Scientist: The target is transcription antitermination protein NusB from Erysipelothrix, with the sequence: MVMSRYNERQNAMSAIYIHLLREQSMQEVLEDNRFVSEVGTFIQDFNLQDEMLQVVMNVEARKDIYSRAIDHYLTKWRFDRLGFIEQAILLMACAELELGYQDKVVIVNEAVNLAKDFSDEESYKLINGVIDAL

The starting minibinder is: GIEELEKQASKIVRKAIMKAIKVYRKNLKKLRKDFYKKLANADGDEDEEEIVDDFLRKARELGLAAVEQMIYNRTEFYRENLERLLRAQ

The two are predicted to dock like this:
Amino acid sequence: MVMSRYNERQNAMSAIYIHLLREQSMQEVLEDNRFVSEVGTFIQDFNLQDEMLQVVMNVEARKDIYSRAIDHYLTKWRFDRLGFIEQAILLMACAELELGYQDKVVIVNEAVNLAKDFSDEESYKLINGVIDAL
Amino acid sequence: GIEELEKQASKIVRKAIMKAIKVYRKNLKKLRKDFYKKLANADGDEDEEEIVDDFLRKARELGLAAVEQMIYNRTEFYRENLERLLRAQ
């Protein structure tokens, strides 16, 4: 399937989500040629290009640093009390900011777009505020 | 050509992903309503902690189902639809 930048970001978010939920290494998540799910058995392909692949690998490697940075800007919530979708979006944004492949304005806008699709109004406003402050 | 059929398959997949997202958001909204109702009736800090933990566990299960459906739609479902369109030529 031809992948848009947004679809690639959705797949990166998904890889991070599975990494968080199943406590698999990111390499295990990405290298699983047969993804087993409640929907059925299929060959999974996250189709991540080099930049986004580095983003998800950095999330695993630097998760503790990123979570503490995010916690600093949370007022009402602790990072570990967020849902894994929100955690995945914030961690991905931290890695994107650190790697510098994209301008902060782009990173913020794309993170908010993911949150609008996969979360709610309170969450995307929180995500916007945190990433903008980072 | 094959590019036109790939675009058709992609449109079918996009609609399925949008439907899956809509189902996920509806289920999460219902789960949050139940959570806030339980939290309003909570009896002490330990009861509140149990209610929060139960909500997070259920929300994580909904999120996993949504993520897995999205991956399936972009991989196997896409392949199935492209093959169907090619055979219909």

Colleague: All structures and binding effects here are computed predictions, not experimental measurements.

Scientist: Does the binder substitution Y24L compromise recognition of the target?

Colleague: Yes, predicted recognition is severely compromised. Y24, on the binder's first helix, rests against target F118 and hydrogen-bonds to its backbone. The variant has no reliable bound structure, possibly because leucine supplies neither the ring nor the hydroxyl. The starting design remains the baseline.

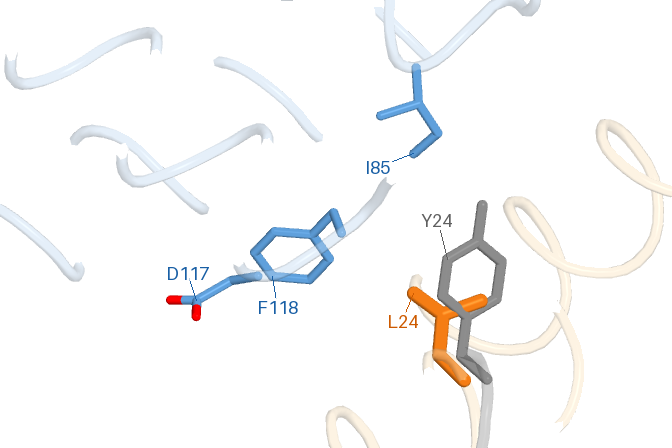
Y24L near target I85, D117 and F118, with the old side chain gray, the new one orange and target residues blue. Each close-up shows one of several predicted models, with close polar atoms joined by dashes; the text goes by what most predictions agree on, which may be fewer bonds.

Scientist: If the baseline acquires R32E, which way would binding move?

Colleague: Sharply downward, the predictions say. Binder R32, further along the first helix, forms a salt bridge with target D120. The variant cannot be placed with confidence, but reversing the charge probably turns that attraction into repulsion.

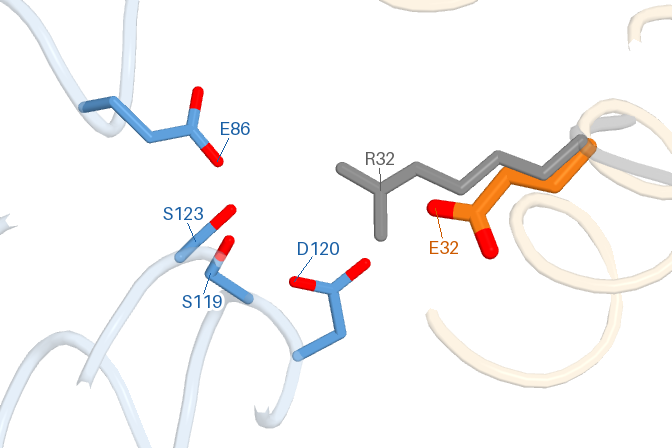
R32E laid onto the baseline's pose, near target E86, S119, D120 and S123.

Scientist: Does S10L render the binder less effective?

Colleague: Yes, it is predicted to be less effective. Binder S10, early in the first helix, only grazes target M1. That contact does not explain the loss, and the leucine's placement is uncertain.

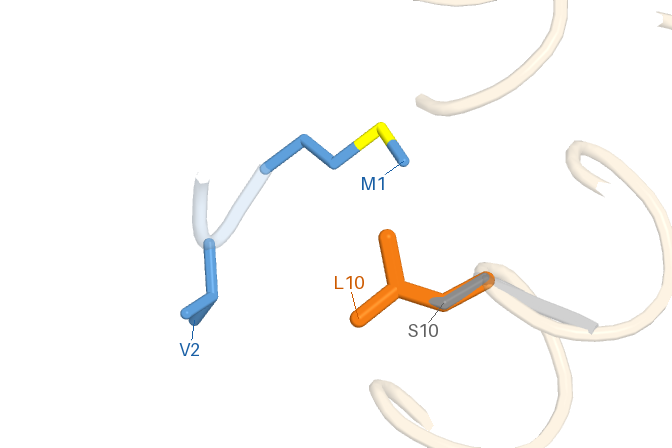
S10L laid onto the baseline's pose, near target M1 and V2.

Scientist: Is the variant with G63I and L64V a poorer binder than the baseline?

Colleague: Yes, a far poorer one in the predictions. On the binder's second helix, G63 brushes target Y17, while L64 hydrogen-bonds to that tyrosine through its backbone and leans on target L21. No dependable complex emerges. Adjacent beta-branched residues might strain the helix or crowd the tyrosine, but neither substitution can be blamed alone.

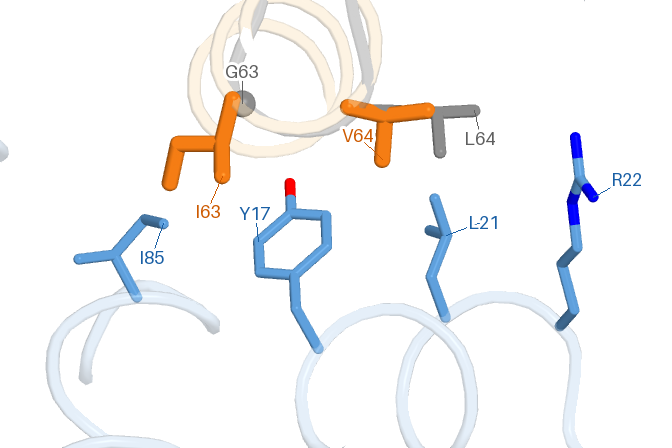
G63I and L64V laid onto the baseline's pose, near target Y17, L21, R22 and I85.

Scientist: Does E68R compromise recognition?

Colleague: Yes, modelled recognition suffers. Binder E68, on the second helix, forms a salt bridge with target R22 and lies against target F35 and S37. The new contacts are uncertain, though arginine would plausibly bring two positive charges together.

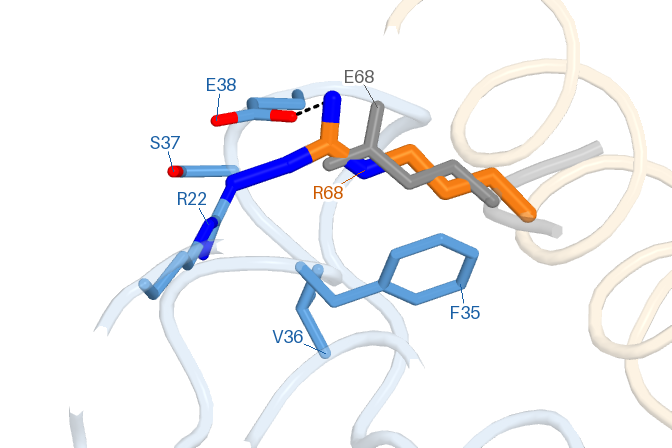
E68R near target R22, F35 and S37.

Scientist: Suppose the baseline takes on T75L. Where does binding go?

Colleague: Downward, by prediction. Binder T75, on the second helix, lightly touches target F42, I43 and D45. The variant has no trustworthy pose; perhaps a larger, nonpolar side chain fits poorly beside this partly polar stretch.

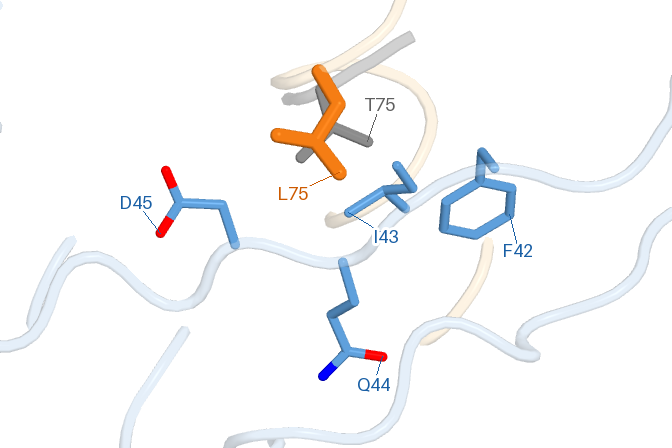
T75L near target F42, I43, Q44 and D45.

Scientist: Does Y78F make the binder less effective?

Colleague: Yes, much less effective, as computed. Binder Y78, late in the second helix, sits against target M1. Phenylalanine removes only the hydroxyl, which has no predicted hydrogen bond to the target, yet the bound arrangement becomes uncertain. The contacts leave this unexplained.

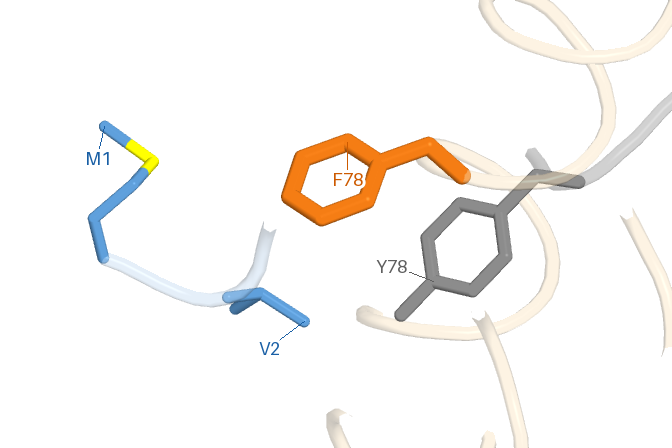
Y78F near target M1 and V2.

Scientist: Is the A59F variant a poorer binder?

Colleague: Yes, it is expected to be far poorer. Binder A59, on the second helix, just reaches target Y17. The variant cannot be positioned reliably, so it is only an inference that a phenyl ring needs more room than this spot offers.

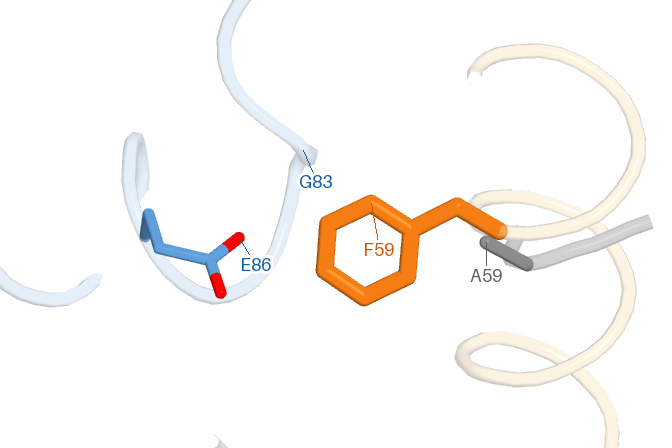
A59F near target G83 and E86.

Scientist: Do R60L and Q69M together compromise recognition?

Colleague: Yes, predicted recognition declines. Both lie on the binder's second helix. R60 rests against target L21 and F84, and its backbone hydrogen-bonds to target Y17, whereas binder Q69 has no consistent partner. With two substitutions and no credible complex, the cause stays open.

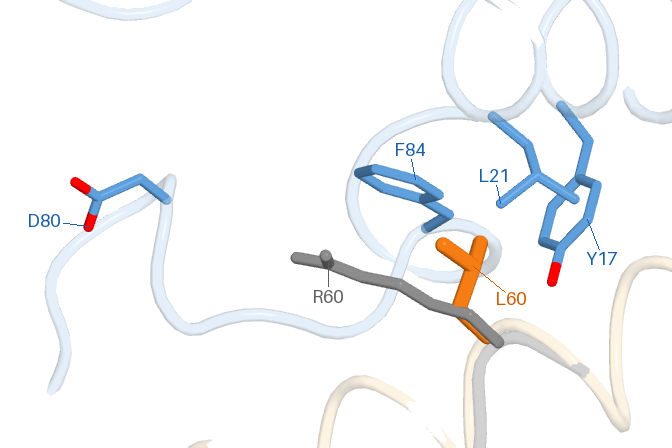
R60L laid onto the baseline's pose, near target Y17, L21, D80 and F84.

Scientist: If the baseline acquires L64F, which direction would binding move?

Colleague: Down, according to the predictions. Binder L64 contacts target Y17 and L21, and where phenylalanine would settle is unclear. It keeps both the hydrophobic character and the backbone, so the old contacts offer no clear reason.

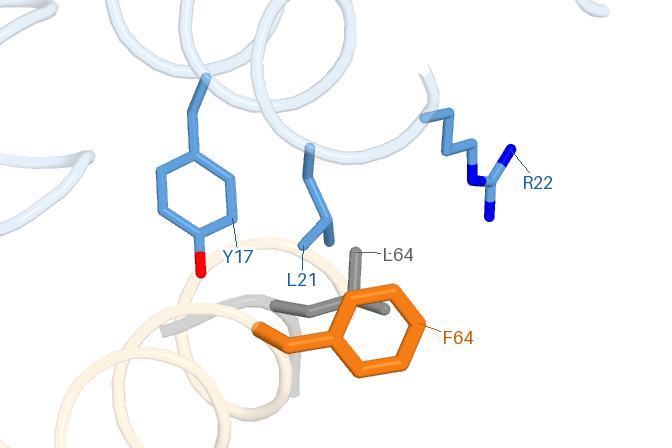
L64F near target Y17, L21 and R22.

Scientist: Do R60N and A66L render the binder less effective?

Colleague: No, they are predicted to make it far more effective. Binder N60 gives up target L21, keeps the backbone hydrogen bond to target Y17 and the contact with target F84, and adds a hydrogen bond to that phenylalanine's backbone. Binder A66 has no stable contact, but L66 reaches target F118.

Elsewhere, binder T75 gains a hydrogen bond to the backbone of target I43, and binder E76 settles against the same residue, while binder E68 loses its salt bridge with target R22. The short amide and the added hydrophobic surface may both help, but their effects cannot be separated. This variant becomes the baseline.

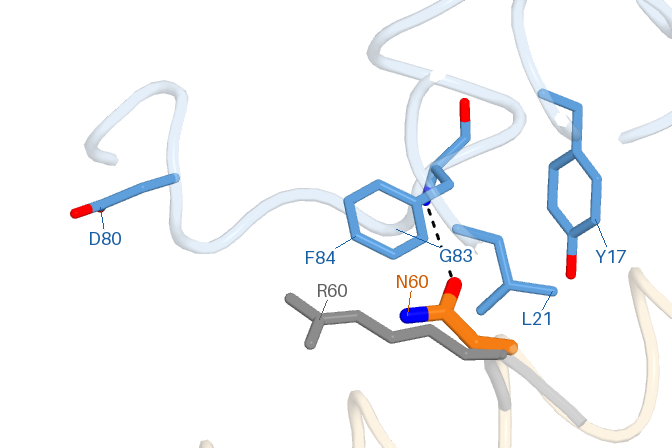
R60N near target Y17, L21, G83 and F84.

Scientist: Is the L66E variant a poorer binder than that baseline?

Colleague: Yes, far poorer as modelled. Glutamate loses the leucine's hold on target F118 and finds no steady partner. Binder R74 and E76 also lose their packing against target Q10 and I43, respectively. A carboxylate probably suits the aromatic surface badly, so leucine stays.

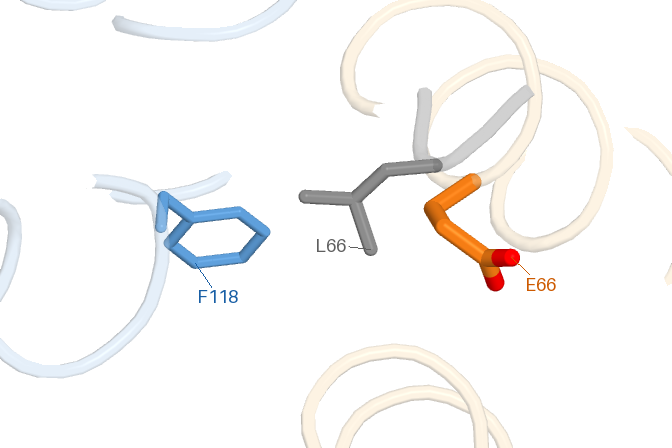
L66E near target F118.

Scientist: Does V52E compromise recognition?

Colleague: No, predicted recognition improves. Binder V52, early in the second helix, merely rests against target R81, whereas glutamate forms a salt bridge with it. Binder R32 also gains a salt bridge with target E122. Pairing opposite charges is the likely benefit, and V52E joins the baseline.

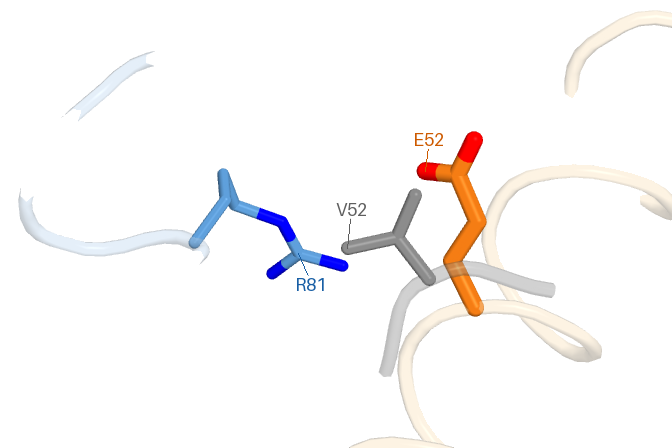
V52E near target R81.

Scientist: Suppose the baseline acquires E49D and G63K. Which way does binding go?

Colleague: Steeply downward, in the predictions. Binder E49 skims target R81, and binder G63 skims target Y17 and I85. No reliable complex is found. Both variants that replace G63 fare badly, hinting at limited room there, but each carries another substitution that could be responsible.

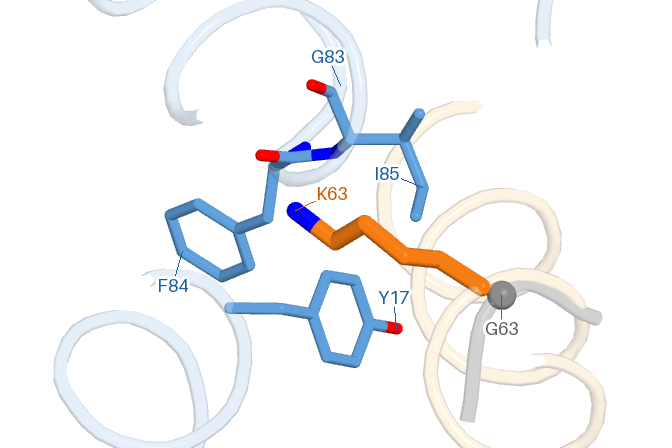
G63K laid onto the baseline's pose, near target Y17, G83, F84 and I85.

Scientist: Do R25S and M70T leave the binder less effective?

Colleague: Yes, far less effective by computation. Binder R25, on the first helix, hydrogen-bonds to the backbone of target S119, while serine makes no lasting contact. Binder M70, on the second, lies against target Q10, M13 and F118, while threonine only grazes target Q10 and S14. Binder I71 picks up target Q44, but the first helix loses packing against target D120 and E122. Both replacements may be too short, though their shares of the loss are unknown.

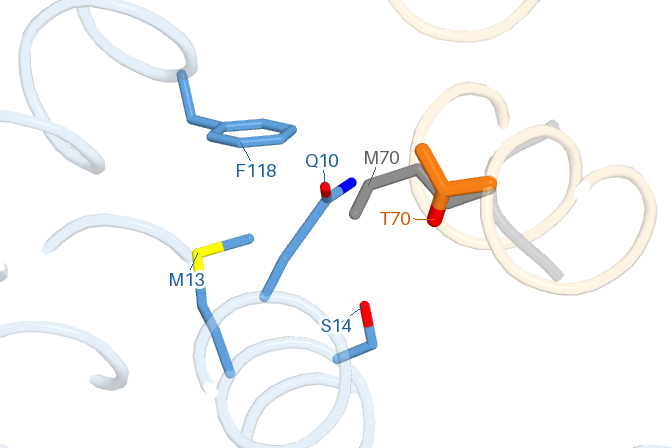
M70T near target Q10, M13, S14 and F118.

Scientist: Is the I21A variant a poorer binder than the baseline?

Colleague: No, it is predicted to bind better. Alanine at this first-helix position still touches target F118, as isoleucine does. Binder I17 now reaches that ring too, and binder M18 meets target D117 and F118. In exchange, binder R25 loses its hydrogen bond to target S119, and binder R32 loses packing against target D120 and its salt bridge with target E122. The smaller side chain may let its neighbors move closer. I21A is carried forward.

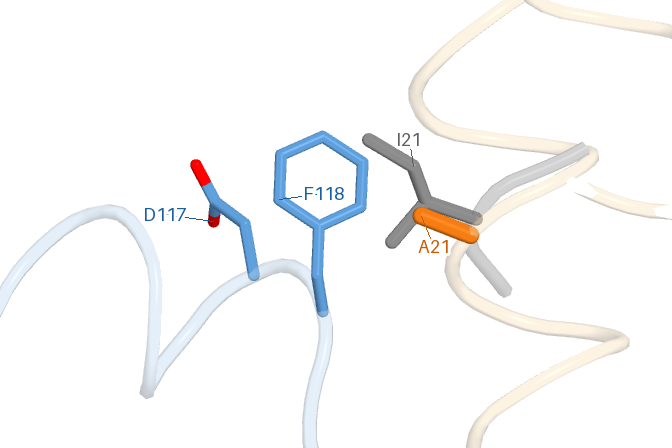
I21A near target D117 and F118.

Scientist: Does L64W compromise recognition?

Colleague: No, predicted recognition is about the same. Tryptophan keeps the backbone hydrogen bond to target Y17 and the contacts with target L21 and F35, and trades packing against Y17 for target R22. Binder R74 gains a hydrogen bond to the backbone of target N7 but leaves target N11, and binder I71 leaves target Q44. These changes seem to cancel, and the baseline keeps leucine.

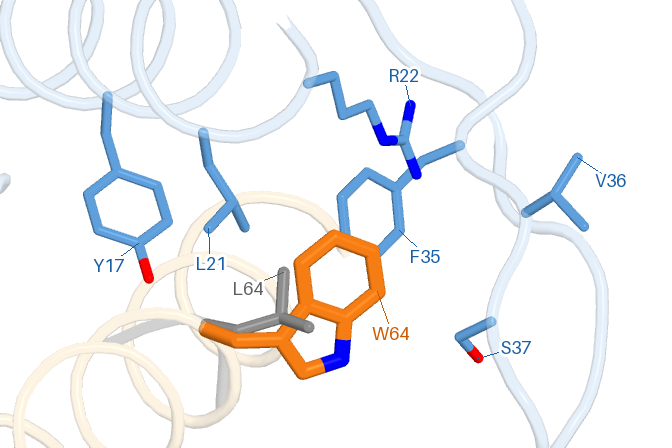
L64W near target Y17, L21, R22 and F35.

Scientist: Which design ranks best overall?

Colleague: The one carrying I21A, V52E, R60N and A66L, which is predicted to bind far better than the start and has a confidently modelled interface. Its sequence is: GIEELEKQASKIVRKAIMKAAKVYRKNLKKLRKDFYKKLANADGDEDEEEIEDDFLRKANELGLALVEQMIYNRTEFYRENLERLLRAQ

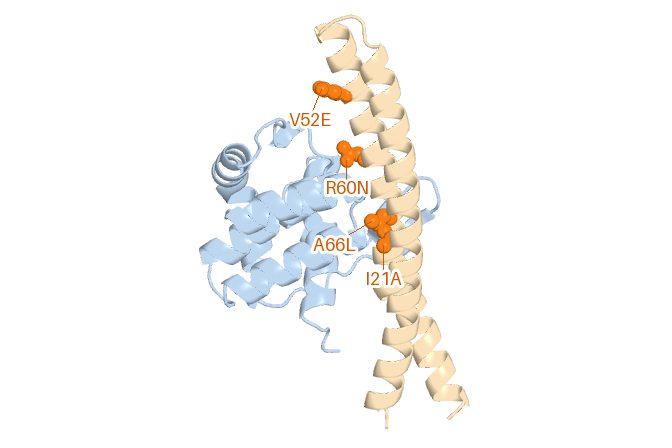
The whole final complex, with the target pale blue, the binder pale orange and side chains that differ from the start as orange spheres.

Scientist: What does this target want from a binder?

Colleague: The predictions favor a hydrophobic cluster around target F118, made from binder I17, M18, A21, Y24, L66 and M70. Within it, they prefer a small side chain at 21, tyrosine over leucine at 24 and a nonpolar residue at 66. Along the second helix, binder L64, V67 and I71 cover a surface that includes target Y17, L21 and F35. Size alone does not decide binder position 64, since tryptophan is tolerated and phenylalanine is not.

Around this core, they favor complementary charges: an acid at binder position 52 facing target R81, and arginine at binder position 32 facing target D120. Short polar residues, binder N60 and T75, hydrogen-bond to the target's backbone, though N60 appears only alongside a substitution at 66.

In the binder, the predictions argue against reversing the charge at 32 or 68, placing an acid at 66, putting larger hydrophobic residues at 10, 59 or 75, and removing the hydroxyl of Y78. More tentatively, because the evidence comes from paired substitutions, they favor keeping glycine at 63 and the long side chains of R25 and M70.